# Tuning a nanobody against an Elstera PepSY domain-containing protein

The target is a PepSY domain-containing protein from Elstera. Its binding site combines a helical face, neighbouring loops and a bit of strand, and the binder is a 116-residue nanobody. All structures and binding effects here are computed, and none has been measured.

Target sequence: MLRFASAALALTLIAGGASAATLCKPAATPVSEDSVREMLTGKGYKDLKFGKDDGCMEAKGHNAAGKRVEIYIDPANGQIVKVKGE

Starting nanobody: QVQLQESGGGLVQAGGSLRLSCAASGNISGIDTMGWYRQAPGKEREFVAGIVGDVTFYADSVKGRFTISRDNAKNTVYLQMNSLKPEDTAVYYCAASDFKRGRFYWGQGTQVTVSS

The predicted pose of the binder on its target:
């Protein structure tokens, strides 16, 4: 299911006002950080530090191979929506 | 292609229980997440519960009342719904995600109606 997080953000030259869309829609009651940490650890991720970015829950850490990764999680449901560094 | 088939919906009185099932078939080897969403009349579809491996996620409105589980041998997820309330009335959709392939699949939905 496509979230209302529009890729139209790339249209930077709209005169009269641009609307920005984030990668995730912020959630009023996000899933718990502990549950997301458990899920990511089960997938082999480690050294996780959590933050927020682009409307998403963001986890920075390393994958099982030791590469640095940034993982973006939909706060409404715990779904991984993007991974940088793999 | 993946197909998702829900079952177990129906009419139940408030305070009652139902168990929903969702069987996945087809090219399921890439599915990493399964879960349930619901849509009440006039409302947006909302997340209810999800499972990734052995880790479960719940919407706040259902915590303590609903339990998601998975039988990997049958490629089936279940939603045990206890202490049902009229506000739980909705069409419940099974969903599955294959993140690596960028695919998201929906079932056709099963109606749950909770009468007061």
């Amino acid at each position: 299911m496509l979230r209302f997080a529009s890729a139209a953000l790339a249209l930077t030259l709209i005169a009269g006002g641009a609307s920005a869309a984030t990668l995730c829609k912020p959630a009023a009651t996000p899933v718990s950080e502990d549950s997301v940490r458990e899920m990511l650890t089960g997938k082999g991720y480690k050294d996780l530090k959590f933050g927020k970015d682009d409307g998403c829950m963001e986890a920075k850490g390393h994958n099982a191979a030791g590469k640095r990764v940034e993982i973006y999680i939909d706060p409404a449901n715990g779904q991984i929506v993007k991974v940088k560094g793999e | 292609q993946v197909q998702l088939q829900e079952s177990g919906g129906g009419l139940v009185q408030a305070g009652g229980s139902l168990r929903l099932s969702c069987a996945a078939s087809g090219n399921i080897s890439g599915i990493d997440t399964m879960g349930w969403y619901r849509q009440a009349p006039g409302k947006e579809r909302e997340f209810v519960a999800g499972i990734v491996g052995d880790v479960t996620f719940y919407a706040d409105s259902v915590k303590g009342r609903f339990t998601i589980s998975r039988d990997n041998a049958k490629n089936t997820v279940y939603l045990q719904m206890n202490s049902l309330k009229p506000e739980d009335t909705a069409v419940y959709y099974c969903a599955a995600s294959d993140f690596k392939r960028g695919r998201f699949y929906w079932g056709q939905g099963t109606q749950v109606t909770v009468s007061s």

Numbering runs sequentially along each chain, without an antibody scheme. Every swap is made in the binder, and each step is compared with the best version so far, the working design.

## Step 1: proline in place of Val52, valine in place of Thr56, arginine in place of Phe99

With the starting design as the baseline, these swaps sharply lower predicted affinity. In CDR2, Val52 originally rests on target Met39 and Thr56 grazes Ser35, while CDR3's Phe99 lies along target Ile80 through Val83. Proline restricts the backbone and arginine brings charge to a largely nonpolar contact, but the variant has no reliable pose to show what matters.

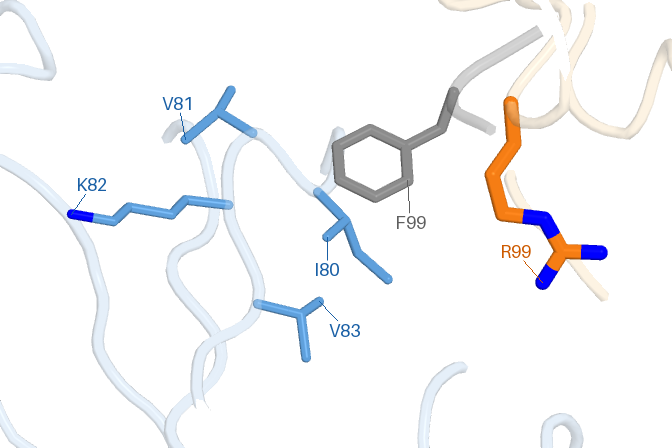
Arginine in place of Phe99, overlaid on the earlier pose near target Ile80 through Val83, with the old side chain gray, the new one orange and target residues blue. The close-ups each come from a single predicted structure, whose polar contacts are dashed; some don't hold up in repeat predictions, and the text doesn't count them.

## Step 2: valine in place of Phe99

This change is predicted to hurt binding. Valine keeps only target Ile80, losing Val81, Lys82 and Val83, although binder Phe57 picks up Asn77. The smaller side chain seems unable to cover the stretch that the ring spans.

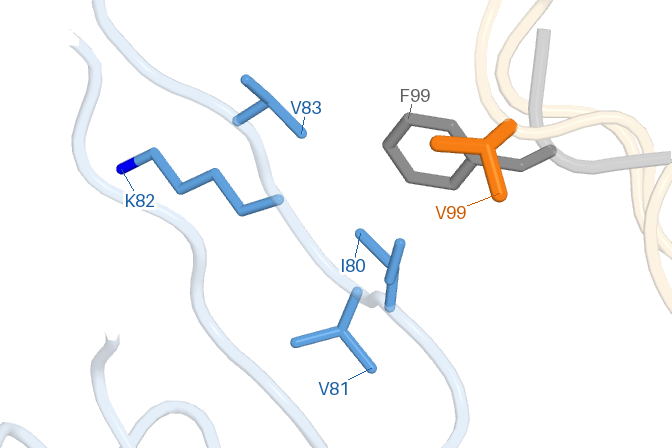
Valine in place of Phe99, with target Ile80, Val81, Lys82 and Val83.

## Step 3: glutamine in place of Asp32, isoleucine in place of Val52, proline in place of Phe99

Relative to the working design, this trio probably binds worse in the model. Glutamine cannot keep the salt bridge from CDR1's Asp32 to target Lys43, isoleucine adds bulk beside Met39, and proline removes the aromatic ring. No dependable pose emerges, and the effects cannot be separated.

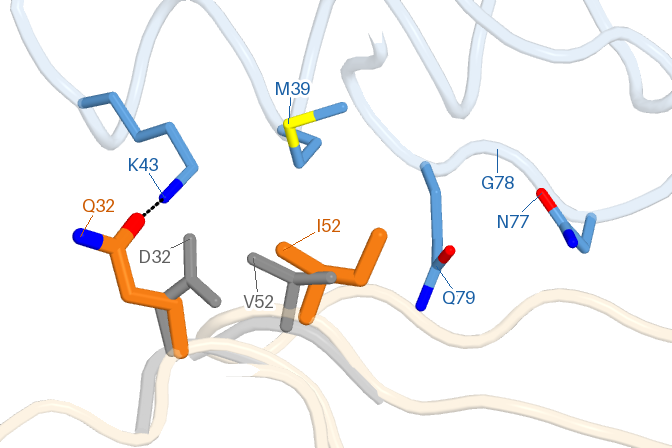
Isoleucine in place of Val52 and glutamine in place of Asp32, with target Met39, Lys43 and Asn77 through Gln79.

## Step 4: aspartate in place of Val52, tyrosine in place of Phe99

This variant is predicted to engage the target more strongly than the working design does. Asp52 keeps valine's contact with target Met39 and adds a salt bridge to Lys43. Tyr99 gives up Val81 and Lys82 but holds Ile80 and Val83, leans on Lys43 and hydrogen-bonds to Tyr45. Binder Phe57 also gains target Asn77, and binder Phe104 gains Gln79.

Both swaps add a polar partnership while keeping some packing, which plausibly explains the gain, though neither can be credited alone. Both carry forward, with binder Asp32 now only brushing Lys43.

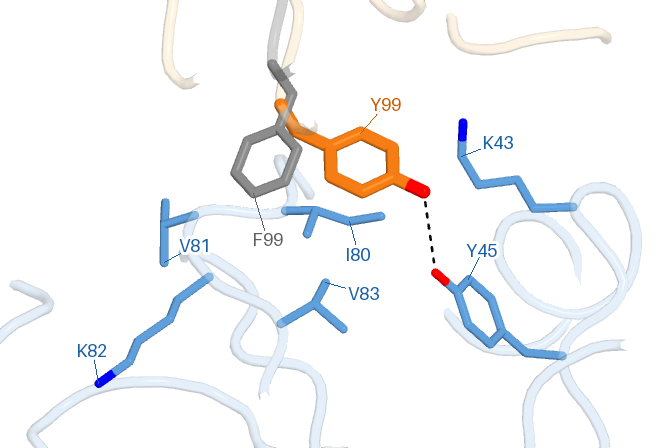
Tyrosine in place of Phe99, with target Lys43, Tyr45 and Ile80 through Val83.

## Step 5: isoleucine in place of Phe57

Against the new baseline, this swap greatly lowers predicted affinity. Phe57, in CDR2, nestles among target Val31, Ser35, Val36, Met39, Asn77 and Gly78, bridging helix and loops. Isoleucine is also hydrophobic but probably lacks the necessary breadth, and the variant finds no convincing placement.

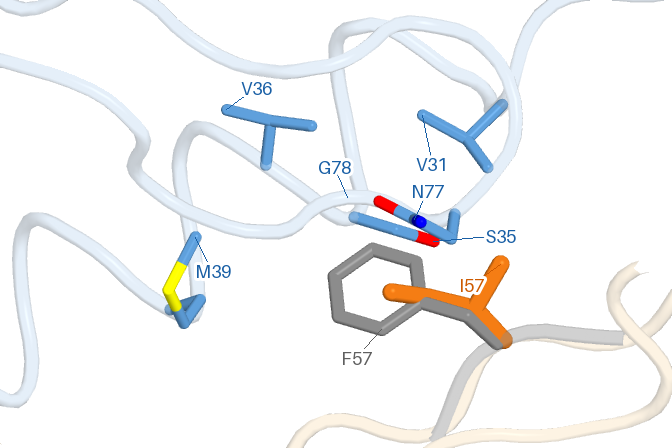
Isoleucine in place of Phe57, overlaid on the earlier pose near target Val31, Val36, Met39 and Asn77.

## Step 6: glutamate in place of Asp52, isoleucine in place of Phe104

The paired change hurts predicted binding badly. Glutamate keeps the charge but adds a carbon, which could upset the fit against target Met39 and Lys43. Isoleucine removes the CDR3 ring resting on Gln79. The docking is too uncertain to say which is responsible.

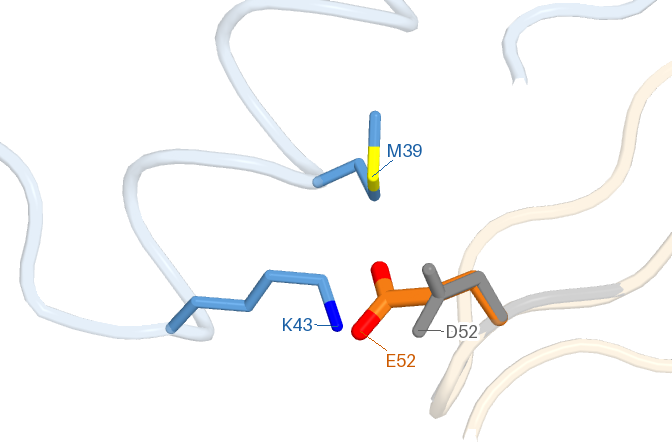
Glutamate in place of Asp52, overlaid on the earlier pose near target Met39 and Lys43.

## Step 7: glutamate in place of Asp32, arginine in place of Val55, tryptophan in place of Tyr99

Relative to the working design, this combination is expected to bind far worse. All three side chains grow: one near target Lys43, one where CDR2's Val55 meets Ser35, Glu38 and Met39, and one where tyrosine bonds to Tyr45. Crowding or loss of the hydroxyl could be responsible, but there is no trustworthy pose to check.

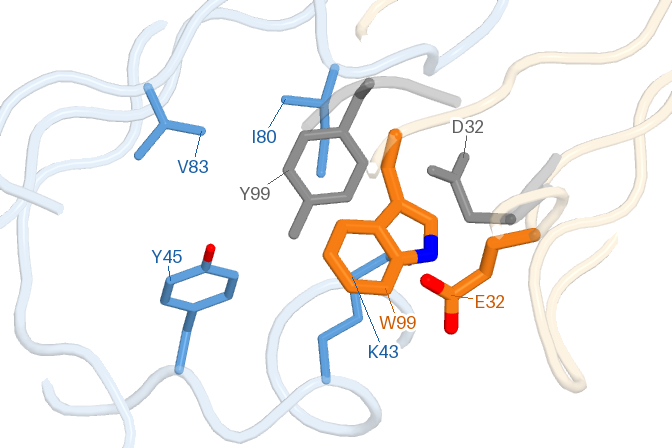
Tryptophan in place of Tyr99 and glutamate in place of Asp32, overlaid on the earlier pose near target Lys43, Tyr45, Ile80 and Val83.

## Step 8: lysine in place of Phe104

The lysine variant engages the target more strongly than the working design in the prediction. Phenylalanine only rests against target Gln79, whereas lysine hydrogen-bonds to it. A polar partner apparently suits this glutamine better than a ring, and Lys104 joins the working design.

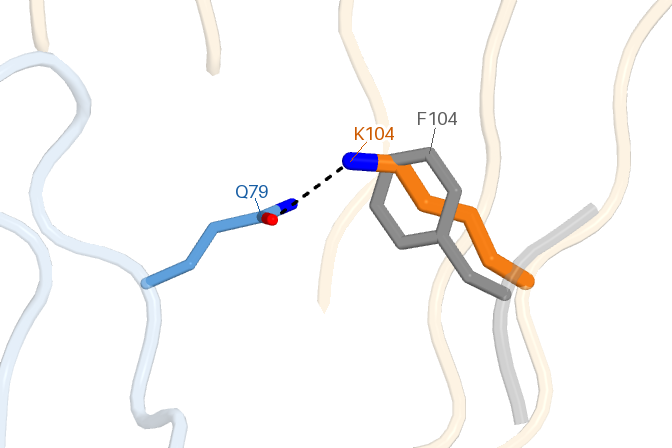
Lysine in place of Phe104, with target Gln79.

## Step 9: lysine in place of Asp32, tyrosine in place of Val55

Compared with the updated working design, these swaps cut predicted affinity steeply. Lysine puts a positive charge near target Lys43, and tyrosine puts a large ring where valine fits against the helix. Repulsion and crowding are both plausible, though no credible pose supports either.

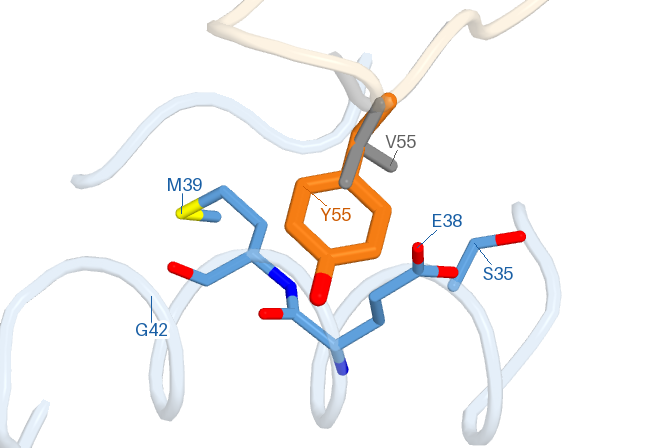
Tyrosine in place of Val55, overlaid on the earlier pose near target Ser35, Glu38, Met39 and Gly42.

## Step 10: serine in place of Asp32

This change is very damaging to predicted binding, and the complex no longer settles into a clear arrangement. Asp32 makes only marginal contact with target Lys43, so the contacts do not explain a loss this large.

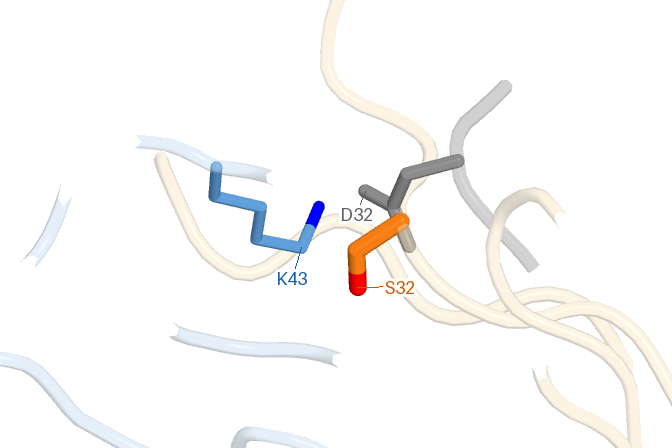
Serine in place of Asp32, with target Lys43.

## Step 11: isoleucine in place of Arg103

Relative to the working design, the model suggests this swap binds worse. Neither side chain at this CDR3 position touches the target consistently, so any effect is presumably indirect.

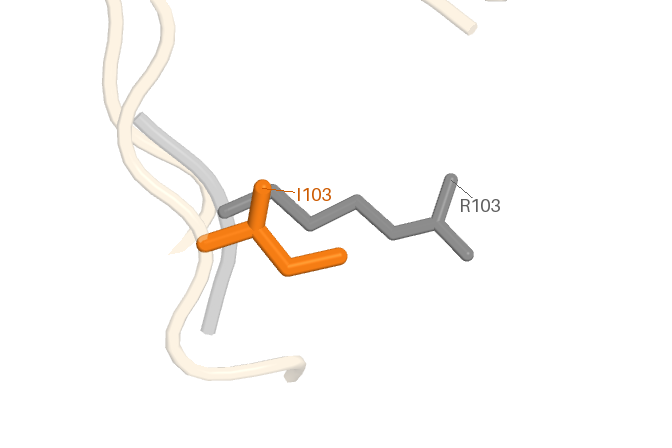
Isoleucine in place of Arg103, with no target residue close enough to draw.

## Step 12: isoleucine in place of Phe57, with Lys104 present

This variant is computed to engage the target much less strongly than the working design. Isoleucine keeps target Ser35, Val36, Met39 and Gly78 but loses Val31 and Asn77, and the nanobody shifts.

Binder Thr33, Asp52 and Val55 lose their packing against target Gln79, Met39 and Ser35, respectively. In exchange, binder Phe47 reaches Val31, Val55 reaches Lys43, and Tyr58 makes a backbone hydrogen bond to Ser35. These evidently do not compensate, suggesting that the Phe57 ring helps seat the whole binder.

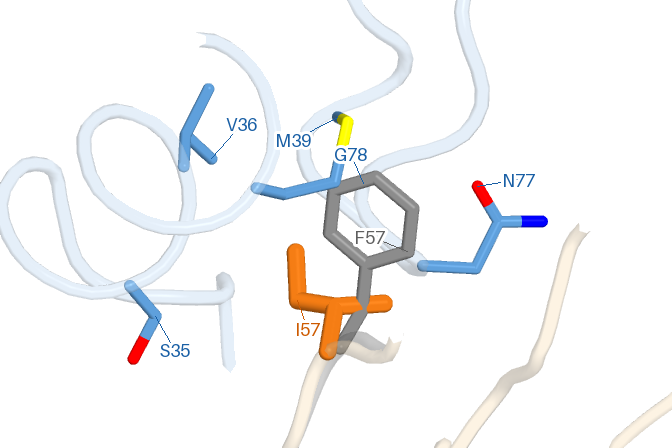
Isoleucine in place of Phe57, with the old binder overlaid on the new pose near target Ser35, Val36, Met39, Asn77 and Gly78.

## Step 13: serine in place of Asp32, isoleucine in place of Arg103, glutamine in place of Lys104

With the working design as the baseline, these swaps raise predicted affinity, and all three carry forward. Ser32 still skims target Lys43, Ile103 still has no steady partner, and Gln104 preserves the hydrogen bond to Gln79, showing that it needs no positive charge.

The contacts do not explain the gain. The serine and isoleucine swaps each fare worse alone, and glutamine is never tested alone, so the credit belongs to the combination.

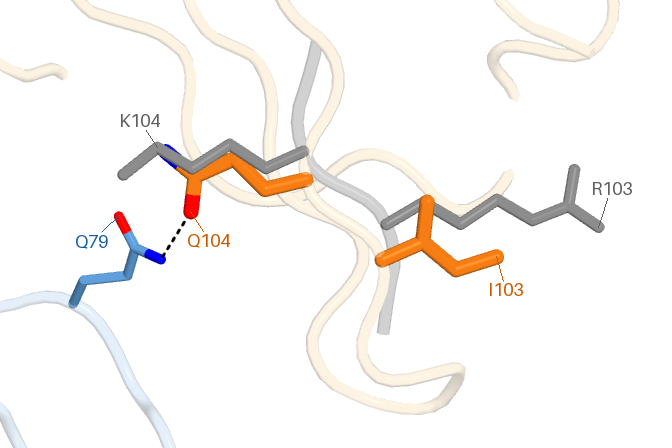
Glutamine in place of Lys104 and isoleucine in place of Arg103, with target Gln79.

## Step 14: tyrosine in place of Phe57, asparagine in place of Tyr99, tyrosine in place of Lys100

The triple change hurts predicted binding severely and leaves the pose unresolved. It adds a hydroxyl in Phe57's largely nonpolar niche, removes the ring spanning target Lys43, Ile80 and Val83, and replaces a CDR3 lysine that lightly touches Glu86. The first two look the likelier causes, but neither is isolated.

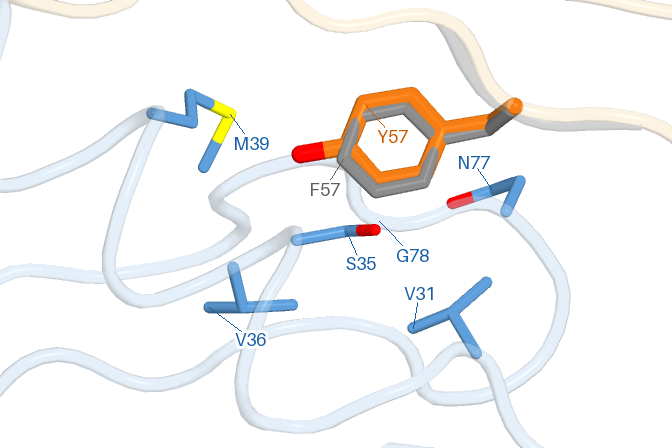
Tyrosine in place of Phe57, overlaid on the earlier pose near target Val31, Val36, Met39 and Asn77.

## Step 15: tryptophan in place of Ser32

Relative to the working design, this swap is predicted to bind worse. Tryptophan makes as little contact with target Lys43 as serine does, while the pose shifts and binder Tyr99 loses its packing on that lysine. The extra bulk seems to disturb the fit without adding useful contact.

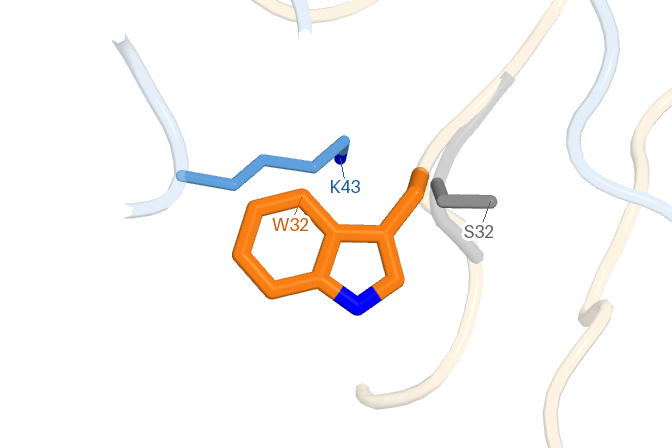
Tryptophan in place of Ser32, with the old binder overlaid on the new pose near target Lys43.

## Step 16: glutamine in place of Asp52, lysine in place of Val55, tryptophan in place of Tyr99

This variant is expected to engage the target far less strongly than the working design. It removes the charge paired with target Lys43, puts a long side chain against the helix and drops the hydroxyl suited to Tyr45. Any of these could matter, and no well-defined complex emerges.

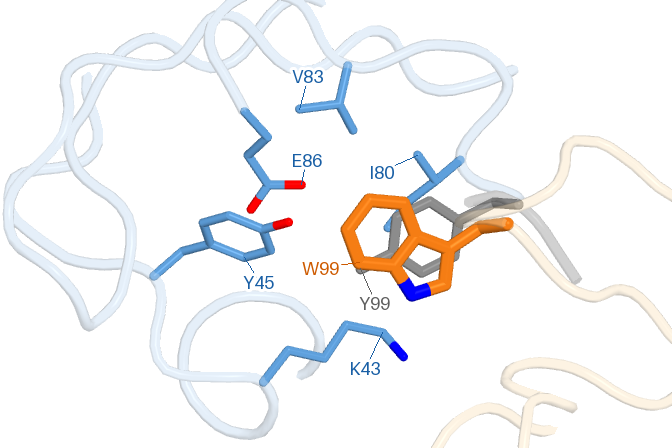
Tryptophan in place of Tyr99, overlaid on the earlier pose near target Lys43, Tyr45, Ile80, Val83 and Glu86.

## What this target wants from a binder

The best design overall comes from step 13 and carries Ser32, Asp52, Tyr99, Ile103 and Gln104. It is predicted to bind far better than the starting nanobody, through a confidently modelled interface.

Final nanobody: QVQLQESGGGLVQAGGSLRLSCAASGNISGISTMGWYRQAPGKEREFVAGIDGDVTFYADSVKGRFTISRDNAKNTVYLQMNSLKPEDTAVYYCAASDYKRGIQYWGQGTQVTVSS

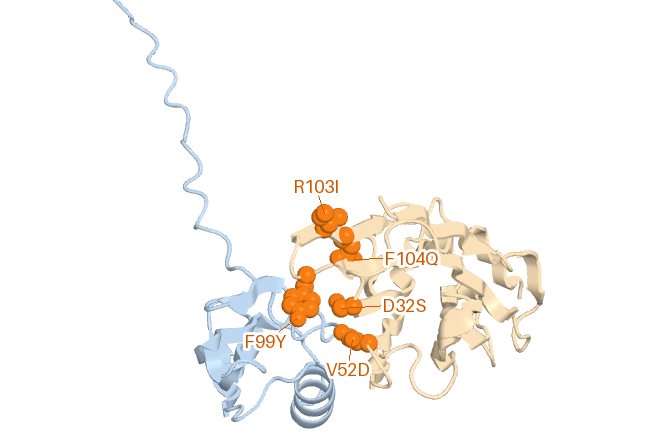
The whole final complex, with the target pale blue, the binder pale orange and side chains that differ from the start as orange spheres.

The predictions favor two aromatic anchors on the binder: Phe57 between the target's helix and loops, and Tyr99 across Lys43, Ile80 and Val83, with a hydrogen bond to Tyr45. They also favor a short acid at binder position 52 to pair with target Lys43, and a hydrogen-bonding side chain at 104 for Gln79. Compact Val55 stays against the helix, although its larger replacements are only tested alongside other swaps.

Several unchanged binder residues complete the interface. Framework Tyr37 and Phe47 meet target Asn77, Asp60 hydrogen-bonds to Thr29, and CDR3's Ser97 hydrogen-bonds to Gln79.

The predictions argue against shrinking either anchor or putting a bulky ring at binder position 32. Serine at 32 and isoleucine at 103 are favored only together with Gln104, so avoid treating them as independent improvements.